The binder, a nanobody, covers a patch of a universal stress protein from Actinomycetota where two helix ends and their adjoining loops meet a pair of strands. All structures and outcomes described here come from a structural model and have not been verified by experiment.

Target sequence: MPFERILVAVDGSESSNRALAKALELASLTGAELHALAVEGPLPAYAATVGEVDEVKREKDAFFRRLASGVRARADAAGVPIAVDIRPGHAAELIVRVAAERGADLIVLGRRGHFLRDHLLGSTADRVTESADCPVMIVK

Starting nanobody sequence: EVQLVESGGGLVQAGESLRLSCAASGSSISGLWVGWYRQPPGKQREGVAAINTDGKPNYAESVKGRFAISKANAKNTVYLQMNSLRPEDTAVYYCKVLVGDIFYWGQGTQVTVSS

Here is the predicted structure of the unmutated complex.
């Protein structure tokens, strides 16, 4: 059966951009609802003061707003509607949870993400694959 | 609450034309992505035509040159003009709108094209 609700995880990396491109193609071909999820990670443990916390938060908010704008612009250029969701949390857990909440029947991920270069996760794809109740497509 | 109501479906002979309407309420569709999808009998739902947020239309290859999507902002209504209909165009036709980050679908209208 073709997919009806697709969740794609995005972080602005080239790997996630290729995943987004594939998800847009699938949504165009199948008519699936396409949801993009951007995961906003926790603040660094060493952000020790209220001033440092506020500054880091503002920078992350700006980054994710730009990411969401870019995702929407790419979807518009492709003629595909996309709903964009930014949520705080740990990537693999949140991807699986949001997929369940949205009733996603396909999760699309890039092989490596913007944050994966910082030791984050060759394991995000593994963890999502292990935990998800629906097919997972990993785009190289 | 956003609601979409399709109309204009029916039974026609191959080669004839039909115009579908999708009346929206609860939100203006001006500046929004709007689209038409169809589900042929026993087959998967597929995209047919859409108007992007910038007003540019796009079409599935199978209907390009035969179908035309348009939007009447004053009536808050989306149209699908279907010309040169073929038996393979037989389907339930749905309209779809993205308002904010929520997708809304209409109830569907049946189009049947006899040979």
């Amino acid at each position: 059966m073709p997919f009806e609700r697709i969740l794609v995880a995005v972080d602005g990396s080239e790997s996630s951009n290729r995943a987004l491109a594939k998800a847009l193609e699938l949504a165009s071909l199948t008519g699936a609802e396409l949801h993009a999820l951007a995961v906003e990670g926790p603040l660094p443990a060493y952000a020790a003061t209220v001033g440092e916390v506020d500054e880091v938060k503002r920078e992350k908010d700006a980054f994710f707003r730009r990411l969401a704008s870019g995702v929407r612009a790419r979807a518009d250029a492709a003629g595909v509607p996309i709903a964009v969701d930014i949520r705080p949390g740990h990537a693999a857990e949140l991807i699986v949870r949001v997929a369940a909440e949205r009733g996603a029947d396909l999760i699309v991920l890039g092989r490596r993400g913007h944050f994966l270069r910082d030791h984050l996760l060759g394991s995000t794809a593994d963890r999502v694959t292990e935990s998800a109740d629906c097919p997972v497509m990993i785009v190289k | 609450e956003v609601q979409l109501v399709e109309s204009g479906g029916g039974l026609v002979q191959a080669g004839e034309s039909l115009r579908l309407s999708c009346a929206a309420s609860g939100s203006s569709i001006s500046g929004l992505w709007v689209g038409w999808y169809r589900q042929p009998p026993g087959k998967q739902r597929e995209g047919v035509a859409a108007i992007n947020t910038d007003g540019k239309p796009n079409y599935a290859e199978s209907v390009k040159g035969r179908f035309a999507i348009s939007k009447a902002n004053a009536k808050n209504t989306v149209y699908l003009q279907m010309n040169s209909l073929r038996p393979e165009d037989t389907a339930v036709y749905y309209c779809k709108v993205l308002v904010g980050d929520i997708f809304y679908w209409g109830q569907g209208t049946q189009v049947t094209v006899s040979s």

Numbering is sequential along each chain rather than following an antibody scheme. Every substitution is in the binder, and each candidate is built on and compared with the best design so far. The starting design has no reliably predicted binding pose.

Candidate 1, D101->S/F103->L in CDR3, is computed to be unfavorable. It removes a negative charge and an aromatic ring, but neither it nor the starting design settles on the target, so no contacts explain the difference.

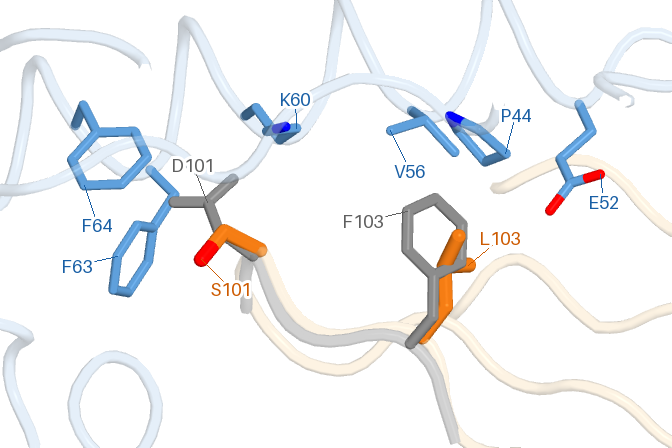
D101->S/F103->L in superimposed designs near target P44, E52, V56 and F63, with old side chains gray, new ones orange and target residues blue. Only one of the repeated predictions is pictured each time, with dashes for its possible hydrogen bonds; some don't hold up in repeat predictions, and the text doesn't count them.

Candidate 2 makes W33->R in CDR1, with an unfavorable computed result. A broad aromatic ring gives way to a flexible, charged chain, and the binder's placement remains uncertain.

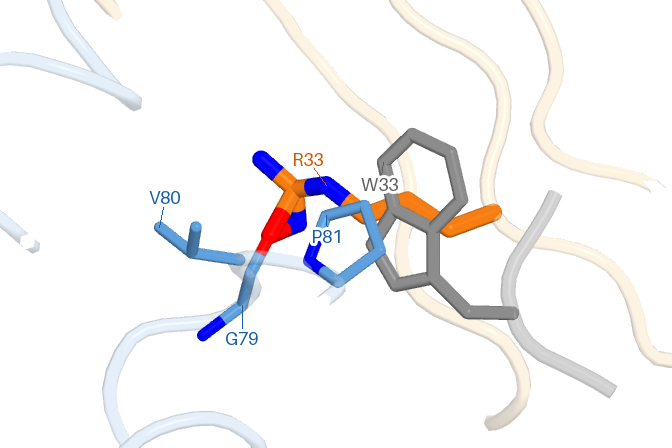
W33->R beside target G79, V80 and P81.

Candidate 3 combines T53->K in CDR2 with K96->E at the base of CDR3 and is computed to be unfavorable. Again there is no dependable pose, and the effects of the two charge changes cannot be separated. The starting design stays in place.

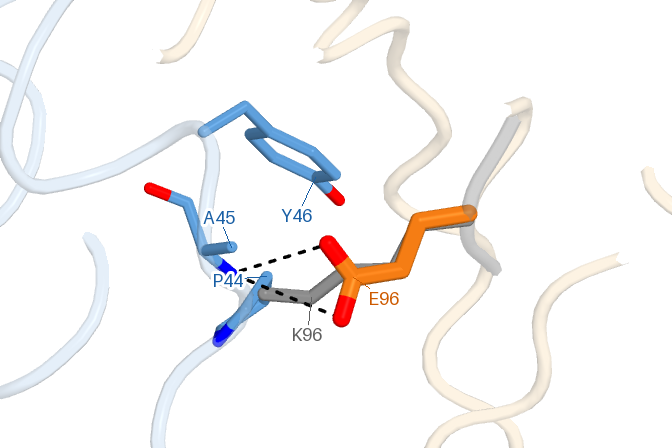
K96->E in superimposed designs, with target P44, A45 and Y46.

For candidate 4, K96->A, the computed effect is strongly favorable. The binder now adopts a defined pose, although its A96 makes no persistent contact with the target. The benefit is probably indirect: dropping a long, charged side chain may let neighboring residues lie against the surface. This would also fit the earlier glutamate, which kept both bulk and charge. K96->A is carried forward.

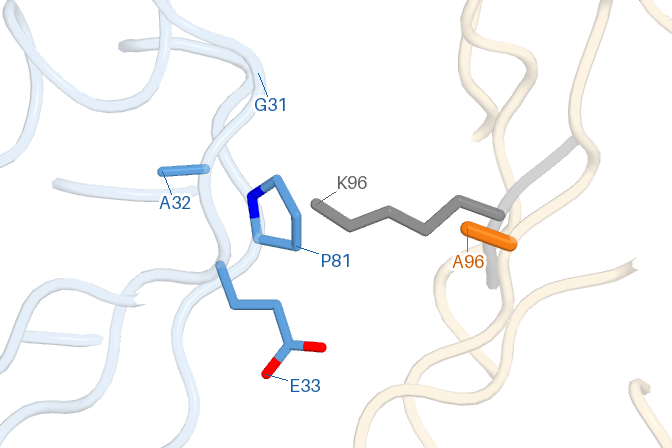
K96->A with target G31, A32, E33 and P81.

Candidate 5, N52->R/T53->S in CDR2, is computed to be strongly unfavorable. Both original residues graze target D76, and the variant has no reliable pose. Arginine might seem a natural partner for an aspartate, but it may be too long for this spot; the serine could also contribute.

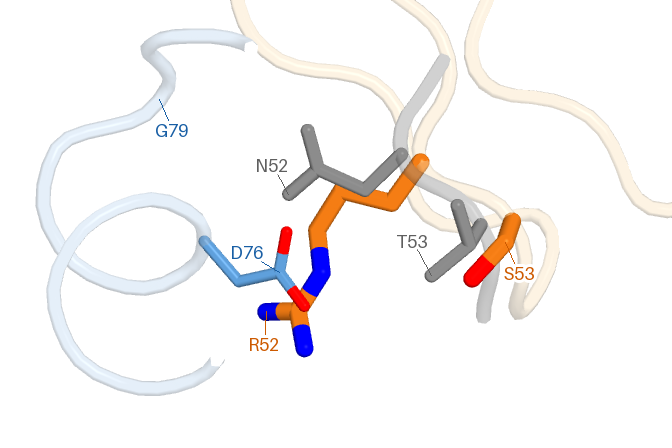
N52->R/T53->S in superimposed designs, with target D76 and G79.

In candidate 6, L98->R in CDR3 is computed to be highly unfavorable. The leucine rests against target I82 and A83, and with arginine the pose is lost. This nonpolar stretch probably offers little to compensate for burying a charge.

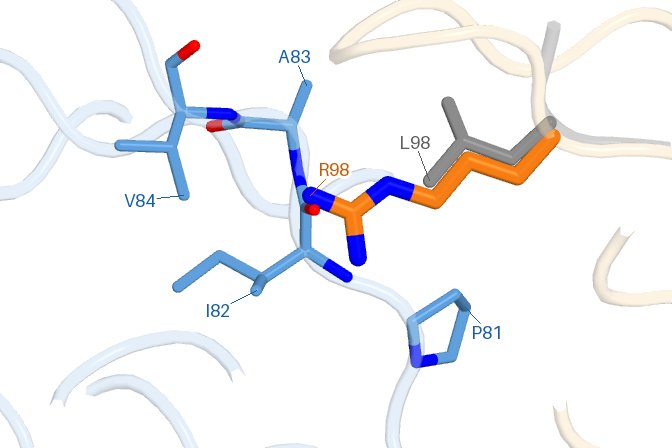
L98->R in superimposed designs, with target P81 through V84.

Candidate 7 pairs W33->R with F103->N, and the computed outcome is strongly unfavorable. Binder W33 lies on target P81, while binder F103 spans target E33, H35 and P81. Aromatic rings stack well on proline, and replacing both with polar groups plausibly removes that support, leaving the binder without a settled position.

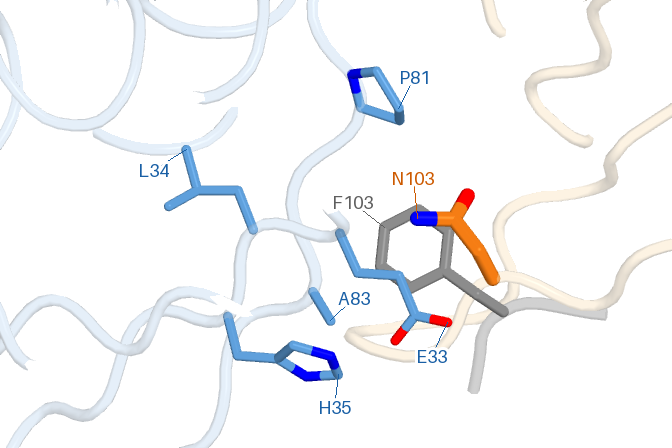
F103->N in superimposed designs, with target E33, L34, H35, P81 and A83.

Candidate 8, N58->E in CDR2, is computed to be very unfavorable. The asparagine only brushes target G79, yet glutamate leaves no dependable pose. The alanines and backbone carbonyls at this helix end of the target are likely poor company for a negative charge.

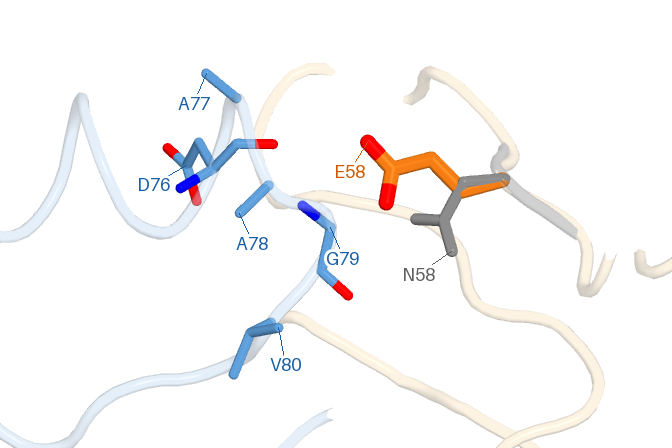
N58->E in superimposed designs, with target D76 through V80.

With T53->E/F103->G, candidate 9 is computed to be strongly unfavorable. The first substitution puts an acid where threonine lightly meets target D76, and the second deletes the ring covering target E33, H35 and P81. Repulsion, lost packing or both could explain why the pose disappears.

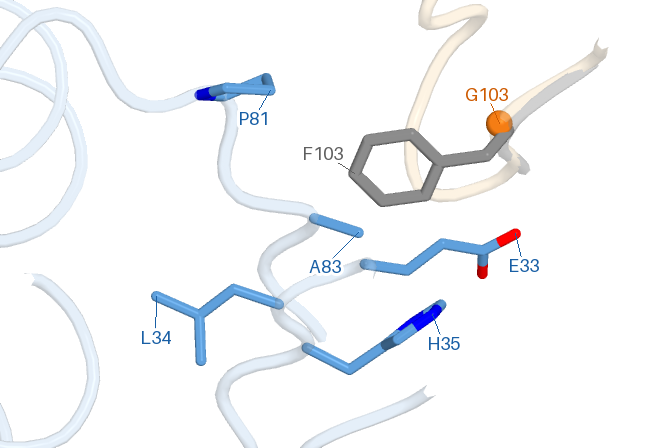
F103->G in superimposed designs, with target E33, L34, H35, P81 and A83.

Candidate 10 introduces S30->A in CDR1 and N58->F in CDR2, a pair computed to be favorable. Binder position 30 has no lasting target contact in either form. The new phenylalanine covers target A77, A78 and G79, where asparagine made only a glancing contact, and a flat ring suits such small residues.

Elsewhere, binder W33 gains a hydrogen bond to the backbone of target G79, binder N52 packs against target D76, and the backbone of binder T53 hydrogen-bonds to that aspartate. Binder D101 loses a salt bridge and a backbone hydrogen bond with target R102, but also escapes the like charge of target D85. The contacts point to F58 as the likelier cause, though it is not tested alone. Both substitutions are retained.

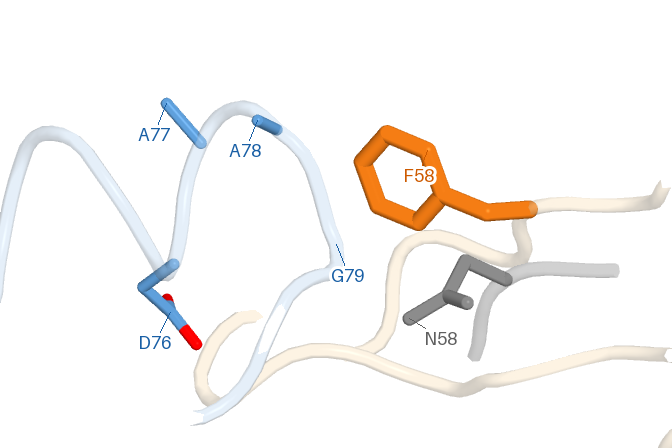
N58->F with target D76, A77, A78 and G79.

Candidate 11, F58->A/D101->N, has a strongly unfavorable computed effect. Alanine gives up the ring over target A77 through G79. Binder D101 forms a salt bridge with target R72, packs against target A83 and V84, and hydrogen-bonds to the V84 backbone; asparagine has a similar shape but lacks the charge. No reliable pose remains, and either loss could be responsible.

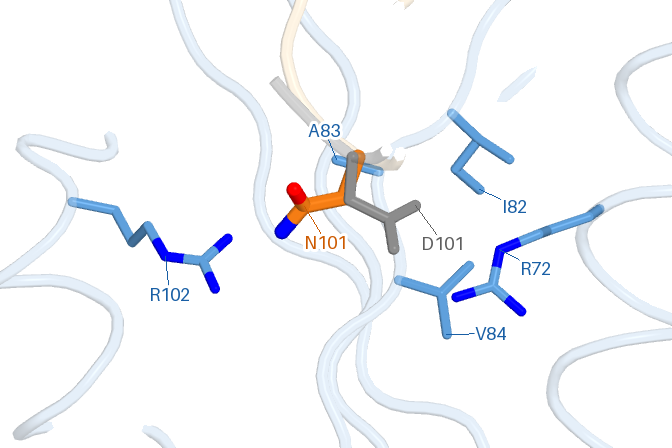
D101->N in superimposed designs, with target R72, I82, A83, V84 and R102.

Candidate 12 makes F58->P and is computed to be highly unfavorable. Proline still reaches target G79 but no longer covers A77 and A78. Binder N52 loses its packing and hydrogen bond with target D76, binder W33 shifts its hydrogen bond from target G79 to D76, and binder L98 picks up target A83. The phenylalanine thus appears to hold its neighbors in position as well as providing contact of its own.

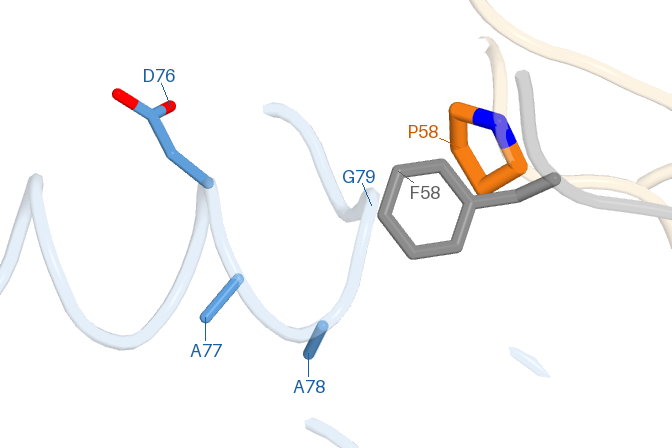
F58->P with target D76, A77, A78 and G79.

For candidate 13, N52->S/F103->L, the computation gives a strongly unfavorable result. Binder N52 lies against target D76 and hydrogen-bonds to its backbone, while binder F103 bridges target E33 through H35 and P81 through A83. The replacements remain polar and nonpolar, respectively, yet the pose is lost, suggesting that reach or shape matters at one or both positions.

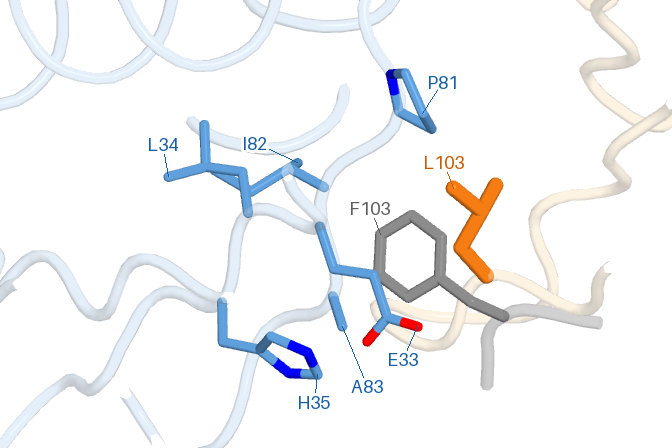
F103->L in superimposed designs, with target E33 through H35 and P81 through A83.

Candidate 14, D54->N in CDR2 with G100->D in CDR3, is computed to be favorable. Binder D54 sits close to the like charge of target D76, whereas the neutral asparagine simply grazes it. Binder position 100 makes no persistent target contact before or after. Relief of repulsion is the likelier explanation, but the two effects are not separated, and the pair enters the best design so far.

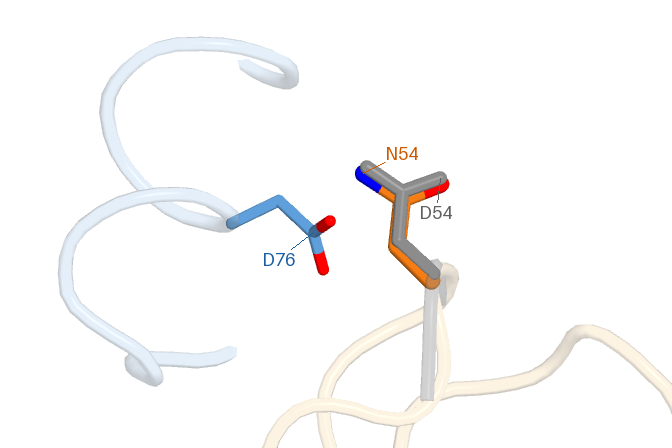
D54->N beside target D76.

Candidate 15, F58->W/F103->N, is computed to be strongly unfavorable. Tryptophan enlarges the ring over target A77 through G79, while asparagine removes the one over target E33, L34, H35 and P81. The binder no longer has a reliable pose. Because F103->N also appears in another unfavorable pair, this says little about tryptophan itself.

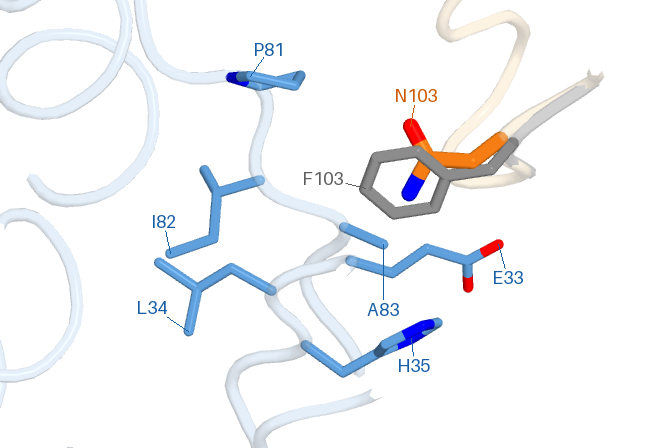
F103->N in superimposed designs, with target E33 through H35 and P81 through A83.

The best design overall is candidate 14, carrying S30->A/D54->N/N58->F/K96->A/G100->D. It is computed to be far more favorable than the starting design, and its interface is predicted with confidence.

Final nanobody sequence: EVQLVESGGGLVQAGESLRLSCAASGSSIAGLWVGWYRQPPGKQREGVAAINTNGKPFYAESVKGRFAISKANAKNTVYLQMNSLRPEDTAVYYCAVLVDDIFYWGQGTQVTVSS

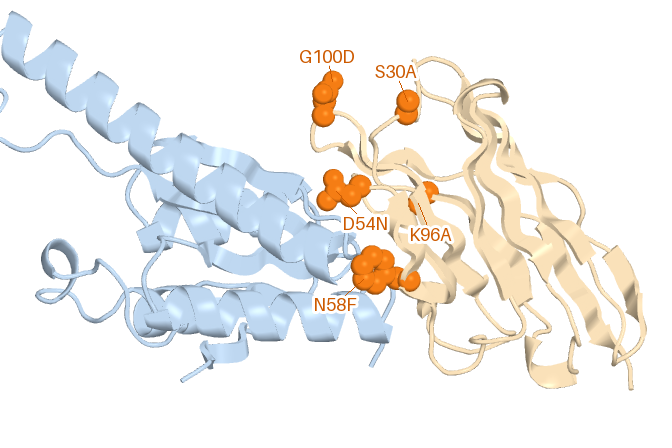
The whole final complex, with the target pale blue, the binder pale orange and side chains that differ from the start as orange spheres.

Against this target, the predictions favor nonpolar cover for the helix end, loop and strands around target P81. Binder F58 lies over target A77 through G79, binder W33 and L98 rest on P81, and binder F103 reaches from P81 to target E33 through H35. Polar contacts border this core: binder N52 and T53 hydrogen-bond with target D76, and binder D101 pairs with target R72. The binder's framework extends the interface, with Y37, Q44 and R45 meeting the target around P2, F3, T30 and G31, and W105 engaging target E33.

The predictions also favor a small, neutral side chain at binder position 96 and, less certainly, no negative charge beside target D76. They disfavor arginine at binder positions 33 and 98, and glutamate or proline at 58. Every candidate that replaces binder N52, T53, D101 or F103 is computed to be unfavorable, so these are best kept, although each is changed only alongside another substitution.